Substitutions in a nanobody against ribosomal silencing factor RsfS

The target was ribosomal silencing factor RsfS from Bacteroidota: MTAEELSKIIVKGMEDKKASDIVIMDLRTVKNSMTDFFVVCSGSSNTQVEAIADAIEEEVIKTCKEKPWRTEGKNNNQWVLMDYFNVVVHIFLKDQREFYGIEELWGDAKFTYVD

The starting nanobody, numbered sequentially along its chain, was: EVQLVESGGGVVQPGRSLRLSCAASGFRIFLYVLHWVRQAPGKGLEWIGNIFGSRNPGYNPSLKSLVTISRDDSTNTLYLQMNSLRAEDTAIYYCARDSPGSLFGGGFEYWGKGTLVTVSS

Predicted structure:
């Protein structure tokens, strides 16, 4: 399973739970990057953020039989990070996304907007 | 399991330089904000600086000329270079990680056990 294929499967899980503002950030041309892609989205509530994370994990297990190396942020669901090594998932509570600034921090990436 | 292990402390003479290391495991350090803090005997915690992503490190203005923070993402290791050490730099030095979604200035979720630096002749 390539990182690009994994990113698409992650987007499918995001769409299944109606995540908003889905962005794929291609980091392969970013100097010294330790991953290939970020896949970023928003949920409108803490409950939806958790449901999106669970849907992503379920879809990736079903399709690729892969689990994330690490999942963090589920204690409050304001920013959930799921690390699949070649792809890193960022799920933000909608009101918090600009505040965390992940997209600006890696602004040298190539952005693909889904929706 | 998240772990942070500081090393490189010891007894050094005034005026010397010292490089501390923080080996991280259980997470990839380039994804998180990492900090150096220190605690001198009988004193509170003093923030030294942080590093996040590819941006230049941030420093406590009072220490900026004395320290350099760097990171090696391939070895998952954070560094603190200290120069021209003085007796007042004697402290336990800690590395710490912010939780996802925390900004600098909040509580740190994970800390190392620290490494002691003693500056004395």
């Amino acid at each position: 399973m390539t990182a690009e294929e994994l990113s698409k499967i992650i987007v499918k899980g995001m769409e299944d739970k109606k995540a908003s503002d889905i962005v794929i950030m291609d980091l392969r041309t970013v100097k010294n990057s330790m991953t290939d892609f970020f896949v970023v989205c928003s949920g409108s509530s803490n409950t939806q953020v958790e449901a999106i994370a669970d849907a992503i994990e379920e879809e990736v297990i079903k399709t690729c039989k892969e689990k994330p190396w690490r999942t963090e942020g589920k204690n409050n669901n304001q920013w959930v990070l799921m690390d699949y090594f070649n792809v890193v998932v960022h799920i933000f509570l909608k009101d918090q996304r600009e505040f965390y600034g992940i997209e600006e921090l890696w602004g040298d990436a190539k952005f693909t907007y889904v929706d | 399991e998240v772990q942070l292990v500081e090393s490189g402390g010891g007894v050094v003479q005034p005026g010397r330089s010292l490089r501390l290391s923080c080996a991280a495991s259980g997470f990839r350090i380039f994804l998180y904000v990492l900090h150096w803090v220190r605690q001198a005997p009988g004193k509170g915690l003093e923030w030294i600086g942080n590093i996040f992503g590819s941006r230049n490190p941030g420093y406590n203005p009072s220490l900026k000329s004395l320290v350099t923070i760097s990171r090696d993402d391939s070895t998952n290791t954070l560094y603190l270079q200290m120069n021209s050490l003085r007796a007042e730099d004697t402290a336990i030095y800690y590395c710490a990680r912010d939780s996802p979604g925390s900004l600098f200035g909040g509580g740190f979720e994970y800390w190392g056990k620290g490494t002691l630096v003693t500056v004395s002749s």

All structures and changes in binding described here were computed, and none was checked by experiment.

In the first step, the model said that Gly26→Leu and Gly53→Asp in the binder left binding about the same. Gly26, in the CDR1 loop, had made a backbone hydrogen bond to target Arg70, while Gly53, in CDR2, had only grazed target Trp106. The variant could not be placed reliably, so its contacts offered no explanation. The starting design remained the reference, the best design so far, on which each step was built and against which it was judged.

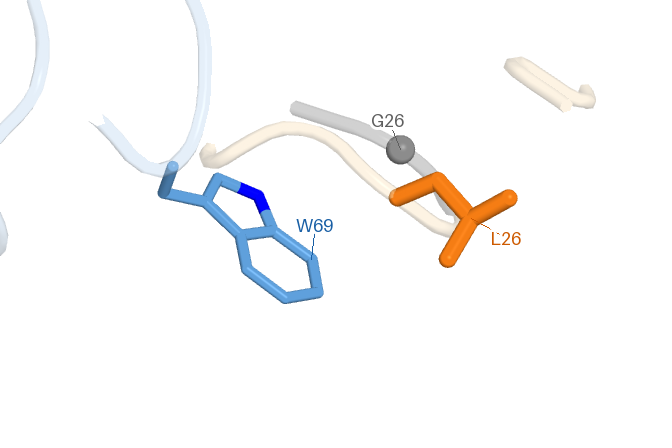
Gly26→Leu near target Trp69, with the old side chain in gray, the new one in orange and the target in blue. Each close-up shows one of several predicted models, with close polar atoms joined by dashes; the discussion ignores those that don't recur across predictions.

Gly101→Met in the binder's CDR3 was predicted to leave binding much as it was. The glycine had brushed target Trp79 and Tyr100, and the methionine made a backbone hydrogen bond to that tyrosine. Elsewhere, binder Pro100 gained a bond to the same tyrosine but lost its packing against target Glu72. Gains and losses may have cancelled, and the substitution was not kept.

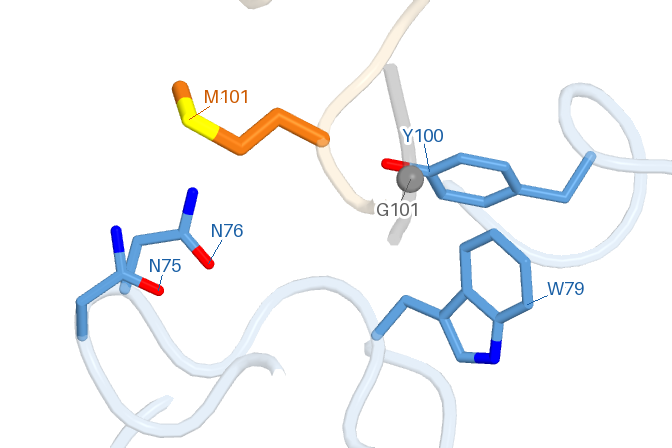
Gly101→Met with target Asn75, Asn76, Trp79 and Tyr100.

The model's output for Arg28→Ser with Tyr32→Leu was impaired binding. In CDR1, Arg28 had formed a salt bridge with target Asp83 and hydrogen bonds to the backbone of target Met34 and Phe85, while Tyr32 had bonded to target Glu72. The new pose was uncertain, but serine lacks arginine's reach and charge, and leucine has no hydroxyl. Either loss could have mattered, and the reference stood.

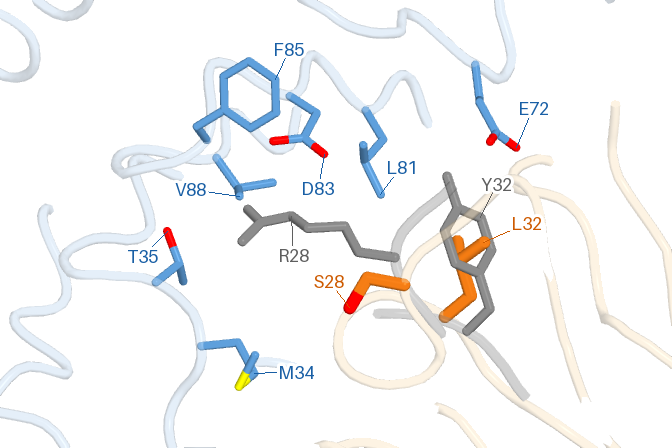
Arg28→Ser and Tyr32→Leu with target residues including Met34, Glu72, Asp83 and Phe85.

According to the model, Ser102→Leu left the interface about as strong as before. This CDR3 serine had only skimmed target Tyr100, and leucine added just glancing contact with target Asn75 and Asn76. A larger hydrophobic side chain generally helps when it becomes buried, which apparently did not happen here. Serine stayed.

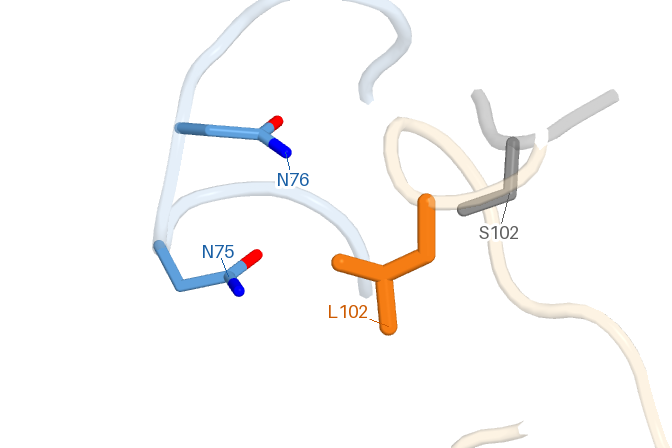
Ser102→Leu near target Asn75 and Asn76, with the old binder laid onto the new pose.

Phe30→Val in CDR1 was predicted to weaken binding. The phenylalanine ring had rested against Met34 and Thr35 in a target loop. No dependable pose emerged for the variant, though a short, branched valine would plausibly cover less of that surface. The reference kept Phe30.

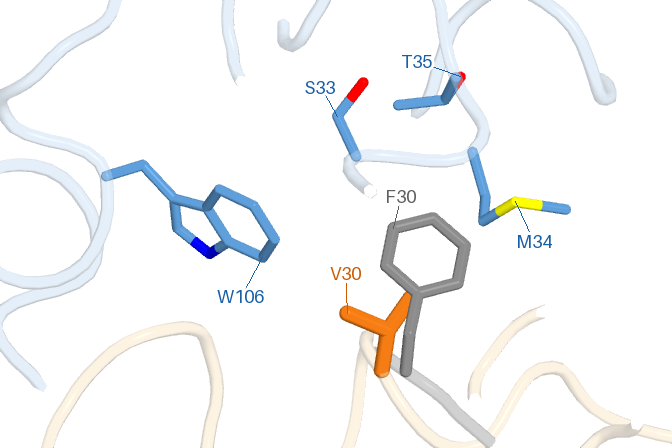
Phe30→Val with target Ser33, Met34, Thr35 and Trp106.

For Ser54→Asn with Gly107→Asp, the model returned improved binding. In CDR2, Ser54 had made no lasting contact, whereas asparagine lay against target Trp106. Binder position 107, in CDR3, had no steady partner before or after, and binder Leu103 lost its packing against target Phe99. An amide lying against an aromatic ring offered a plausible gain, but neither substitution was tested alone. Both entered the reference.

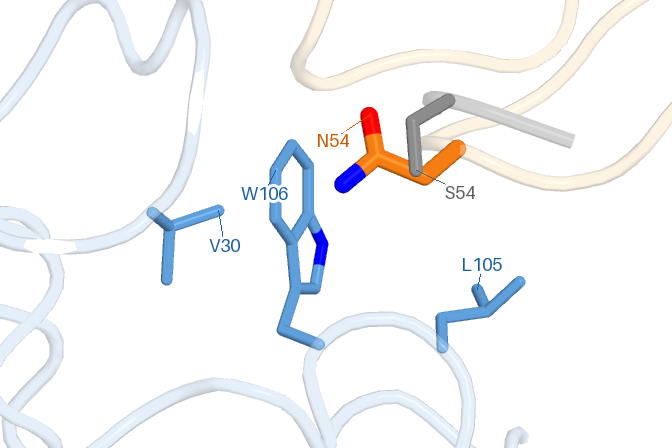
Ser54→Asn with target Val30, Leu105 and Trp106.

The model said that Tyr32→Phe with Phe52→Tyr strengthened the interface. Without its hydroxyl, binder residue 32 gave up its hydrogen bond to target Glu72 and settled against Trp79 and Leu81, hydrophobic strand residues of the target. In CDR2, residue 52 kept target Leu105, left Ile102, and gained packing and a hydrogen bond with Trp106. Each ring may have suited its surroundings better, although the pose also shifted and the credit could not be divided. Both were carried forward.

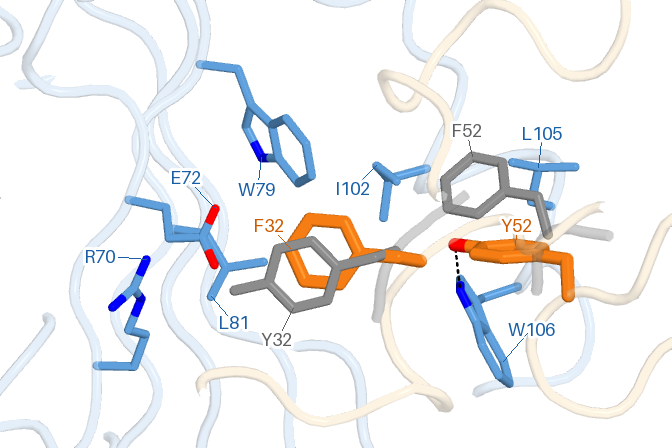
Tyr32→Phe and Phe52→Tyr with target residues including Glu72, Trp79, Leu81, Leu105 and Trp106.

Arg28→Tyr and Tyr52→Trp in the binder were predicted to weaken binding greatly. The variant had no trustworthy pose, so any explanation rested on chemistry. Tyrosine could not replace the arginine's salt bridge to target Asp83, and tryptophan may have been too bulky for the space beside target Leu105 and Trp106. Both were discarded.

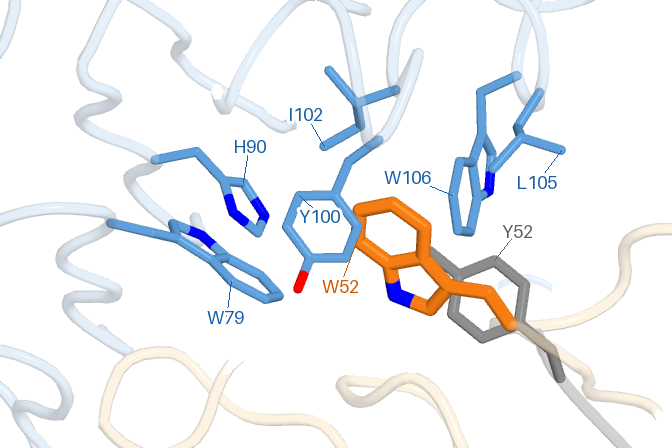
Tyr52→Trp with target residues including Tyr100, Ile102, Leu105 and Trp106.

The computed result for Pro100→Leu in CDR3 was improved binding. Proline had packed only against target Trp79, while leucine reached target Glu72 as well. The pose shifted, bringing binder Phe30 onto target Thr35 and Phe38, although binder Tyr52 lost its hydrogen bond to target Trp106. Because this substitution came alone, the gain belonged to it, perhaps through fuller packing or a less constrained backbone. Leu100 joined the reference.

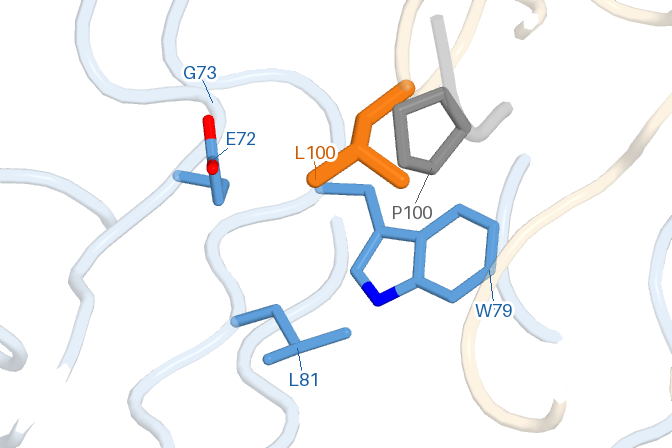
Pro100→Leu with target Glu72, Gly73, Trp79 and Leu81, the old binder laid onto the new pose.

In the model, Ile29→Leu with Leu103→Ile weakened the interface sharply. Position 29, in CDR1, had no steady target contact in either form. In the reference, CDR3's Leu103 now lay against Gln96, Phe99 and Tyr100 on a target helix and made a backbone hydrogen bond to the tyrosine. Isoleucine retained only Gln96. Its branch close to the backbone may have fitted the helix poorly, though an indirect effect of Leu29 remained possible. Neither was kept.

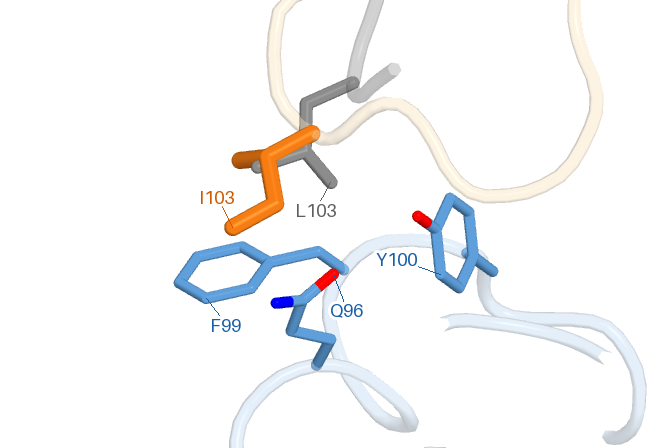
Leu103→Ile with target Gln96, Phe99 and Tyr100.

Arg55→Gly and Leu103→Ile in the binder were predicted to weaken binding. Arg55, in CDR2, had leaned on target Leu105, which glycine scarcely reached. Isoleucine again lost most of the helix contacts, and neighbouring binder Phe104 came away from target Phe99 and Tyr100. Thinner packing at both sites probably contributed, and the reference was unchanged.

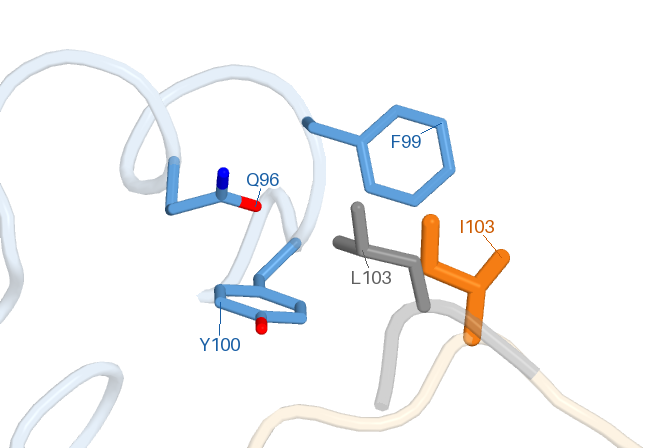
Leu103→Ile beside target Gln96, Phe99 and Tyr100.

The model's output for Val33→Thr with Gly105→Pro was essentially unaltered binding. Val33, in CDR1, had made only faint contact with target Tyr100, and threonine made no steady contact. Neither residue at binder position 105, in CDR3, engaged the target. Both sites seemed peripheral, and contacts elsewhere were traded without clear benefit. The pair was not adopted.

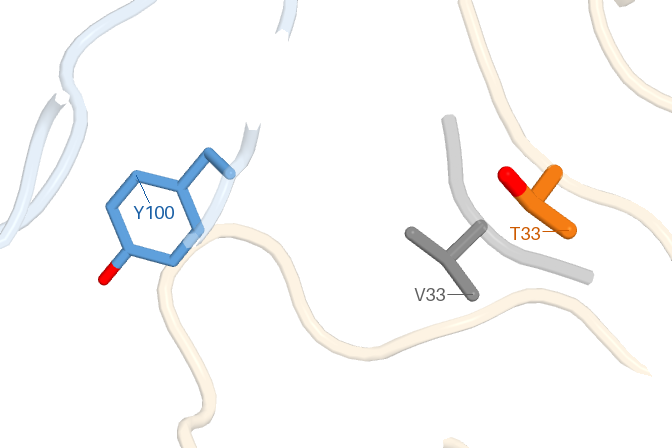
Val33→Thr near target Tyr100.

The model said that Arg55→Gly with Phe104→Ile weakened the interface. Glycine again gave up the packing against target Leu105. In CDR3, Phe104 had sat against target Phe99 and Tyr100, but isoleucine held neither, and backbone hydrogen bonds from binder residues 101 to 103 to that helix disappeared. The aromatic ring may therefore have helped position the whole loop. The reference stood.

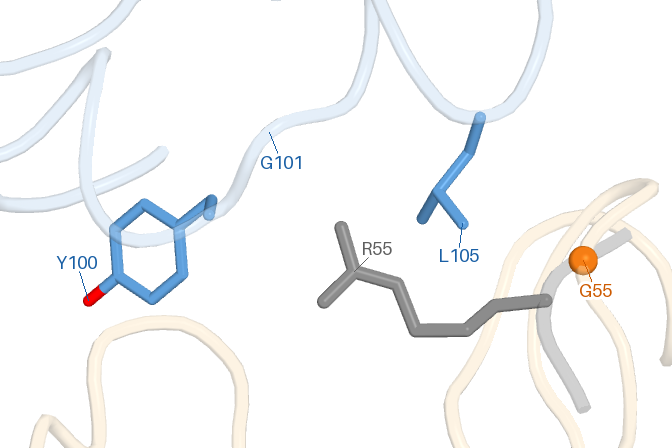
Arg55→Gly with target Tyr100, Gly101 and Leu105.

Leu100→Pro and Phe104→Gly in the binder were predicted to weaken binding severely. Restoring proline kept target Trp79 but lost Glu72, undoing an earlier gain. Glycine at 104 lost target Phe99 and Tyr100, and binder Gly101 and Ser102 lost their backbone bonds to the helix. CDR3 seemed to have loosened at two supports at once, and both substitutions were dropped.

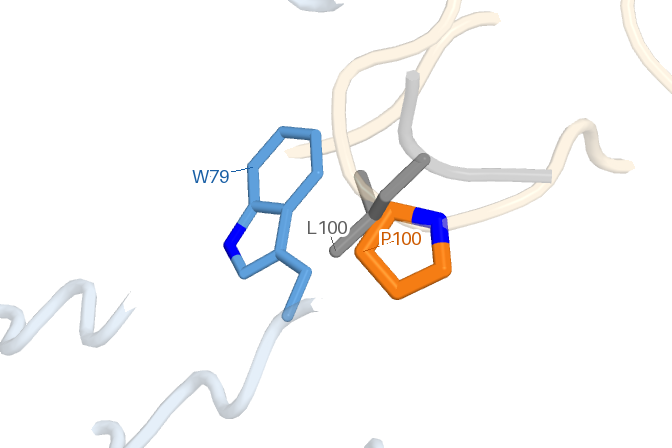
Leu100→Pro beside target Trp79, with the old binder laid onto the new pose.

For Phe30→Tyr with Leu100→Asp, the model returned greatly impaired binding. Binder Phe30 had nestled among target Met34, Thr35, Phe38 and Trp106, a largely nonpolar site where a hydroxyl might be costly to bury. Aspartate would put a negative charge where leucine had met target Glu72 and Trp79. Without a reliable pose these explanations stayed tentative, and neither substitution was kept.

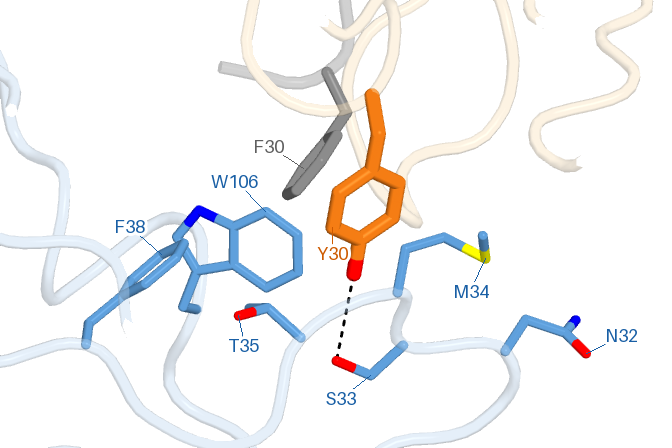
Phe30→Tyr with target residues including Met34, Thr35, Phe38 and Trp106.

According to the model, Asn54→Ile with Leu100→Lys weakened the interface greatly. Ile54 kept target Trp106 and added Val30 and Asn32, but Lys100 found no steady partner, even though target Glu72 offered an opposite charge. Binder Leu31 also lost target Leu81. This suggested that nonpolar packing mattered more at position 100 than a possible salt bridge, although Ile54 may have shared the blame. The reference was retained.

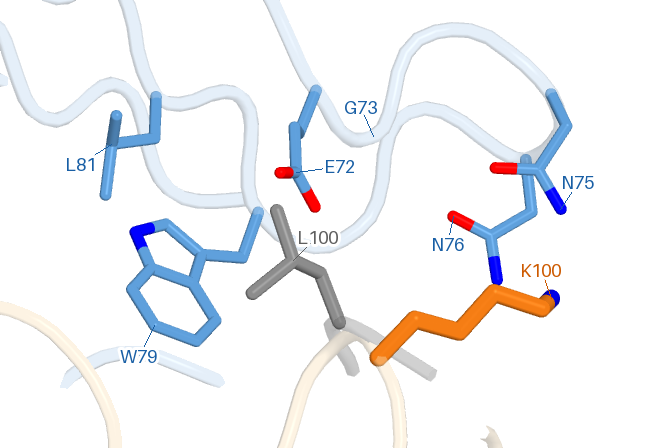
Leu100→Lys with target residues including Glu72, Gly73, Trp79 and Leu81.

Asn54→Ile and Ser102→Asp in the binder were predicted to weaken binding. Isoleucine still lay against target Trp106, but aspartate lost the serine's backbone hydrogen bond to target Tyr100, and binder Gly101 and Leu103 lost contacts with target Gln96. The charge may have unsettled CDR3, though its effect was not isolated. Neither went forward.

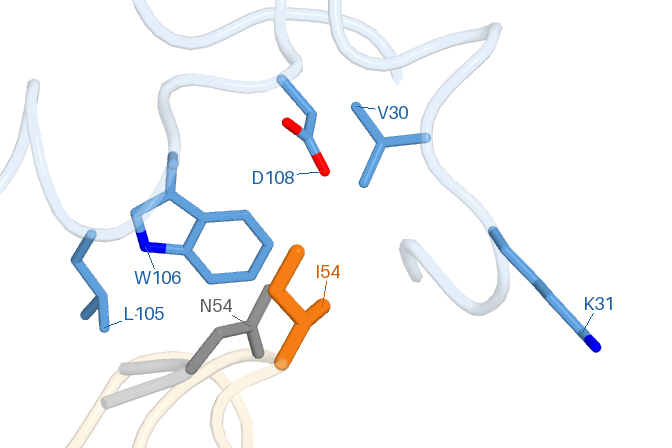
Asn54→Ile with target Val30, Lys31, Leu105, Trp106 and Asp108.

The computed result for Leu34→Met with Arg55→Ile was improved binding. Binder residue 34, in CDR1, had no steady target contact either way. Ile55 packed against target Leu105 as arginine had, and binder Asn54 gained a backbone-to-backbone hydrogen bond with that leucine. A compact hydrophobic side chain may have seated CDR2 more closely, although the methionine could have helped indirectly. Both entered the reference.

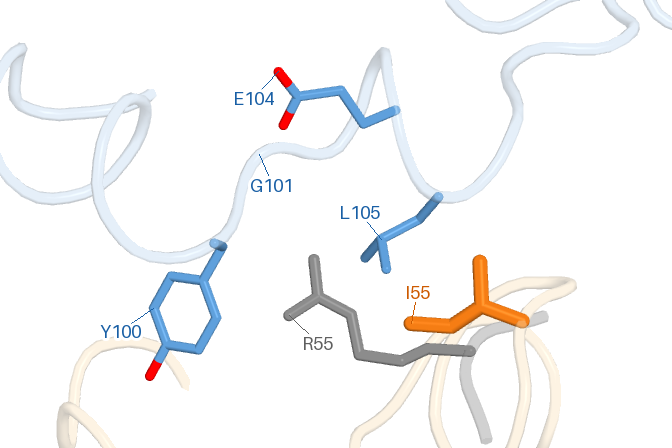
Arg55→Ile with target Tyr100, Gly101, Glu104 and Leu105.

The model said that Ile55→Gly with Asn56→Ala weakened the interface sharply. Glycine hardly reached target Leu105, and the backbone bonds from binder Asn54 to that leucine and from binder Gly101 to target Gln96 vanished. Position 56, also in CDR2, had no lasting contact before or after, which made the missing isoleucine the likelier cause. Both were rejected.

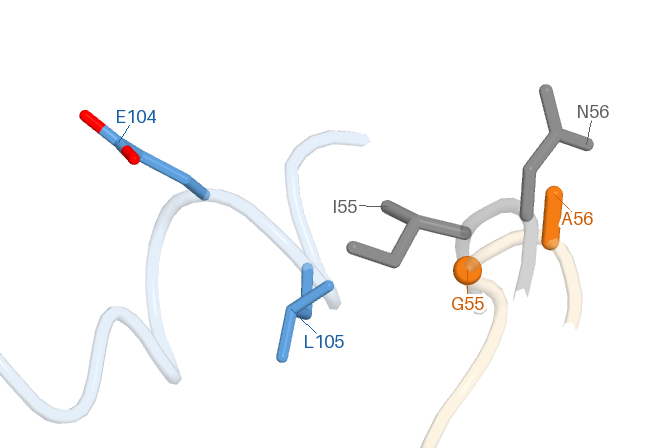
Ile55→Gly and Asn56→Ala with target Glu104 and Leu105.

The best design overall carried Tyr32→Phe, Leu34→Met, Phe52→Tyr, Ser54→Asn, Arg55→Ile, Pro100→Leu and Gly107→Asp. It had a confidently modelled interface and was predicted to bind far better than the start. Its sequence was: EVQLVESGGGVVQPGRSLRLSCAASGFRIFLFVMHWVRQAPGKGLEWIGNIYGNINPGYNPSLKSLVTISRDDSTNTLYLQMNSLRAEDTAIYYCARDSLGSLFGGDFEYWGKGTLVTVSS

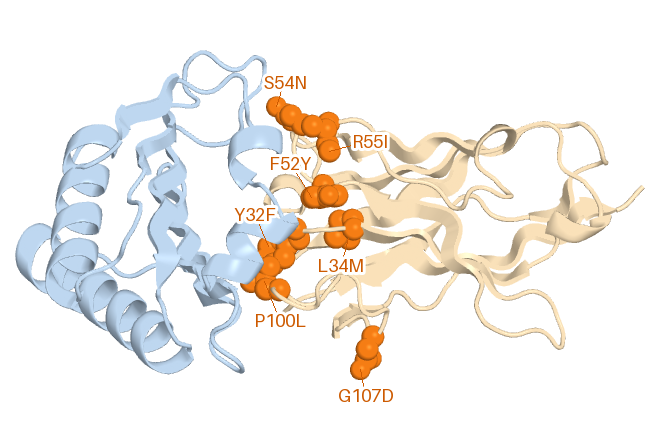
The whole final complex, with the target in pale blue, the binder in pale orange and the side chains that differ from the start as orange spheres.

Against this target, the predictions favored well-fitted hydrophobic side chains supported by polar anchors. In CDR1, that meant Arg28 paired with target Asp83, Phe30 against target Met34 and Phe38, and Leu31 and Phe32 on the strands around target Leu81. In CDR2, they favored Tyr52, Asn54 and Ile55 around target Leu105 and Trp106. In CDR3, Arg97, which was never varied, paired with target Glu72, and Leu100 covered target Glu72 and Trp79. Binder Leu103 and Phe104, aided by the loop's backbone hydrogen bonds, held the target helix bearing Gln96, Phe99 and Tyr100.

The clearest preferences, each isolated by a single substitution, were for phenylalanine over valine at binder position 30 and leucine over proline at 100. From paired substitutions, and so less certainly, the predictions argued against replacing the binder's Arg28 or Phe104, and against tryptophan at 52, glycine at 55, isoleucine at 54 or 103, either charge at 100 and aspartate at 102.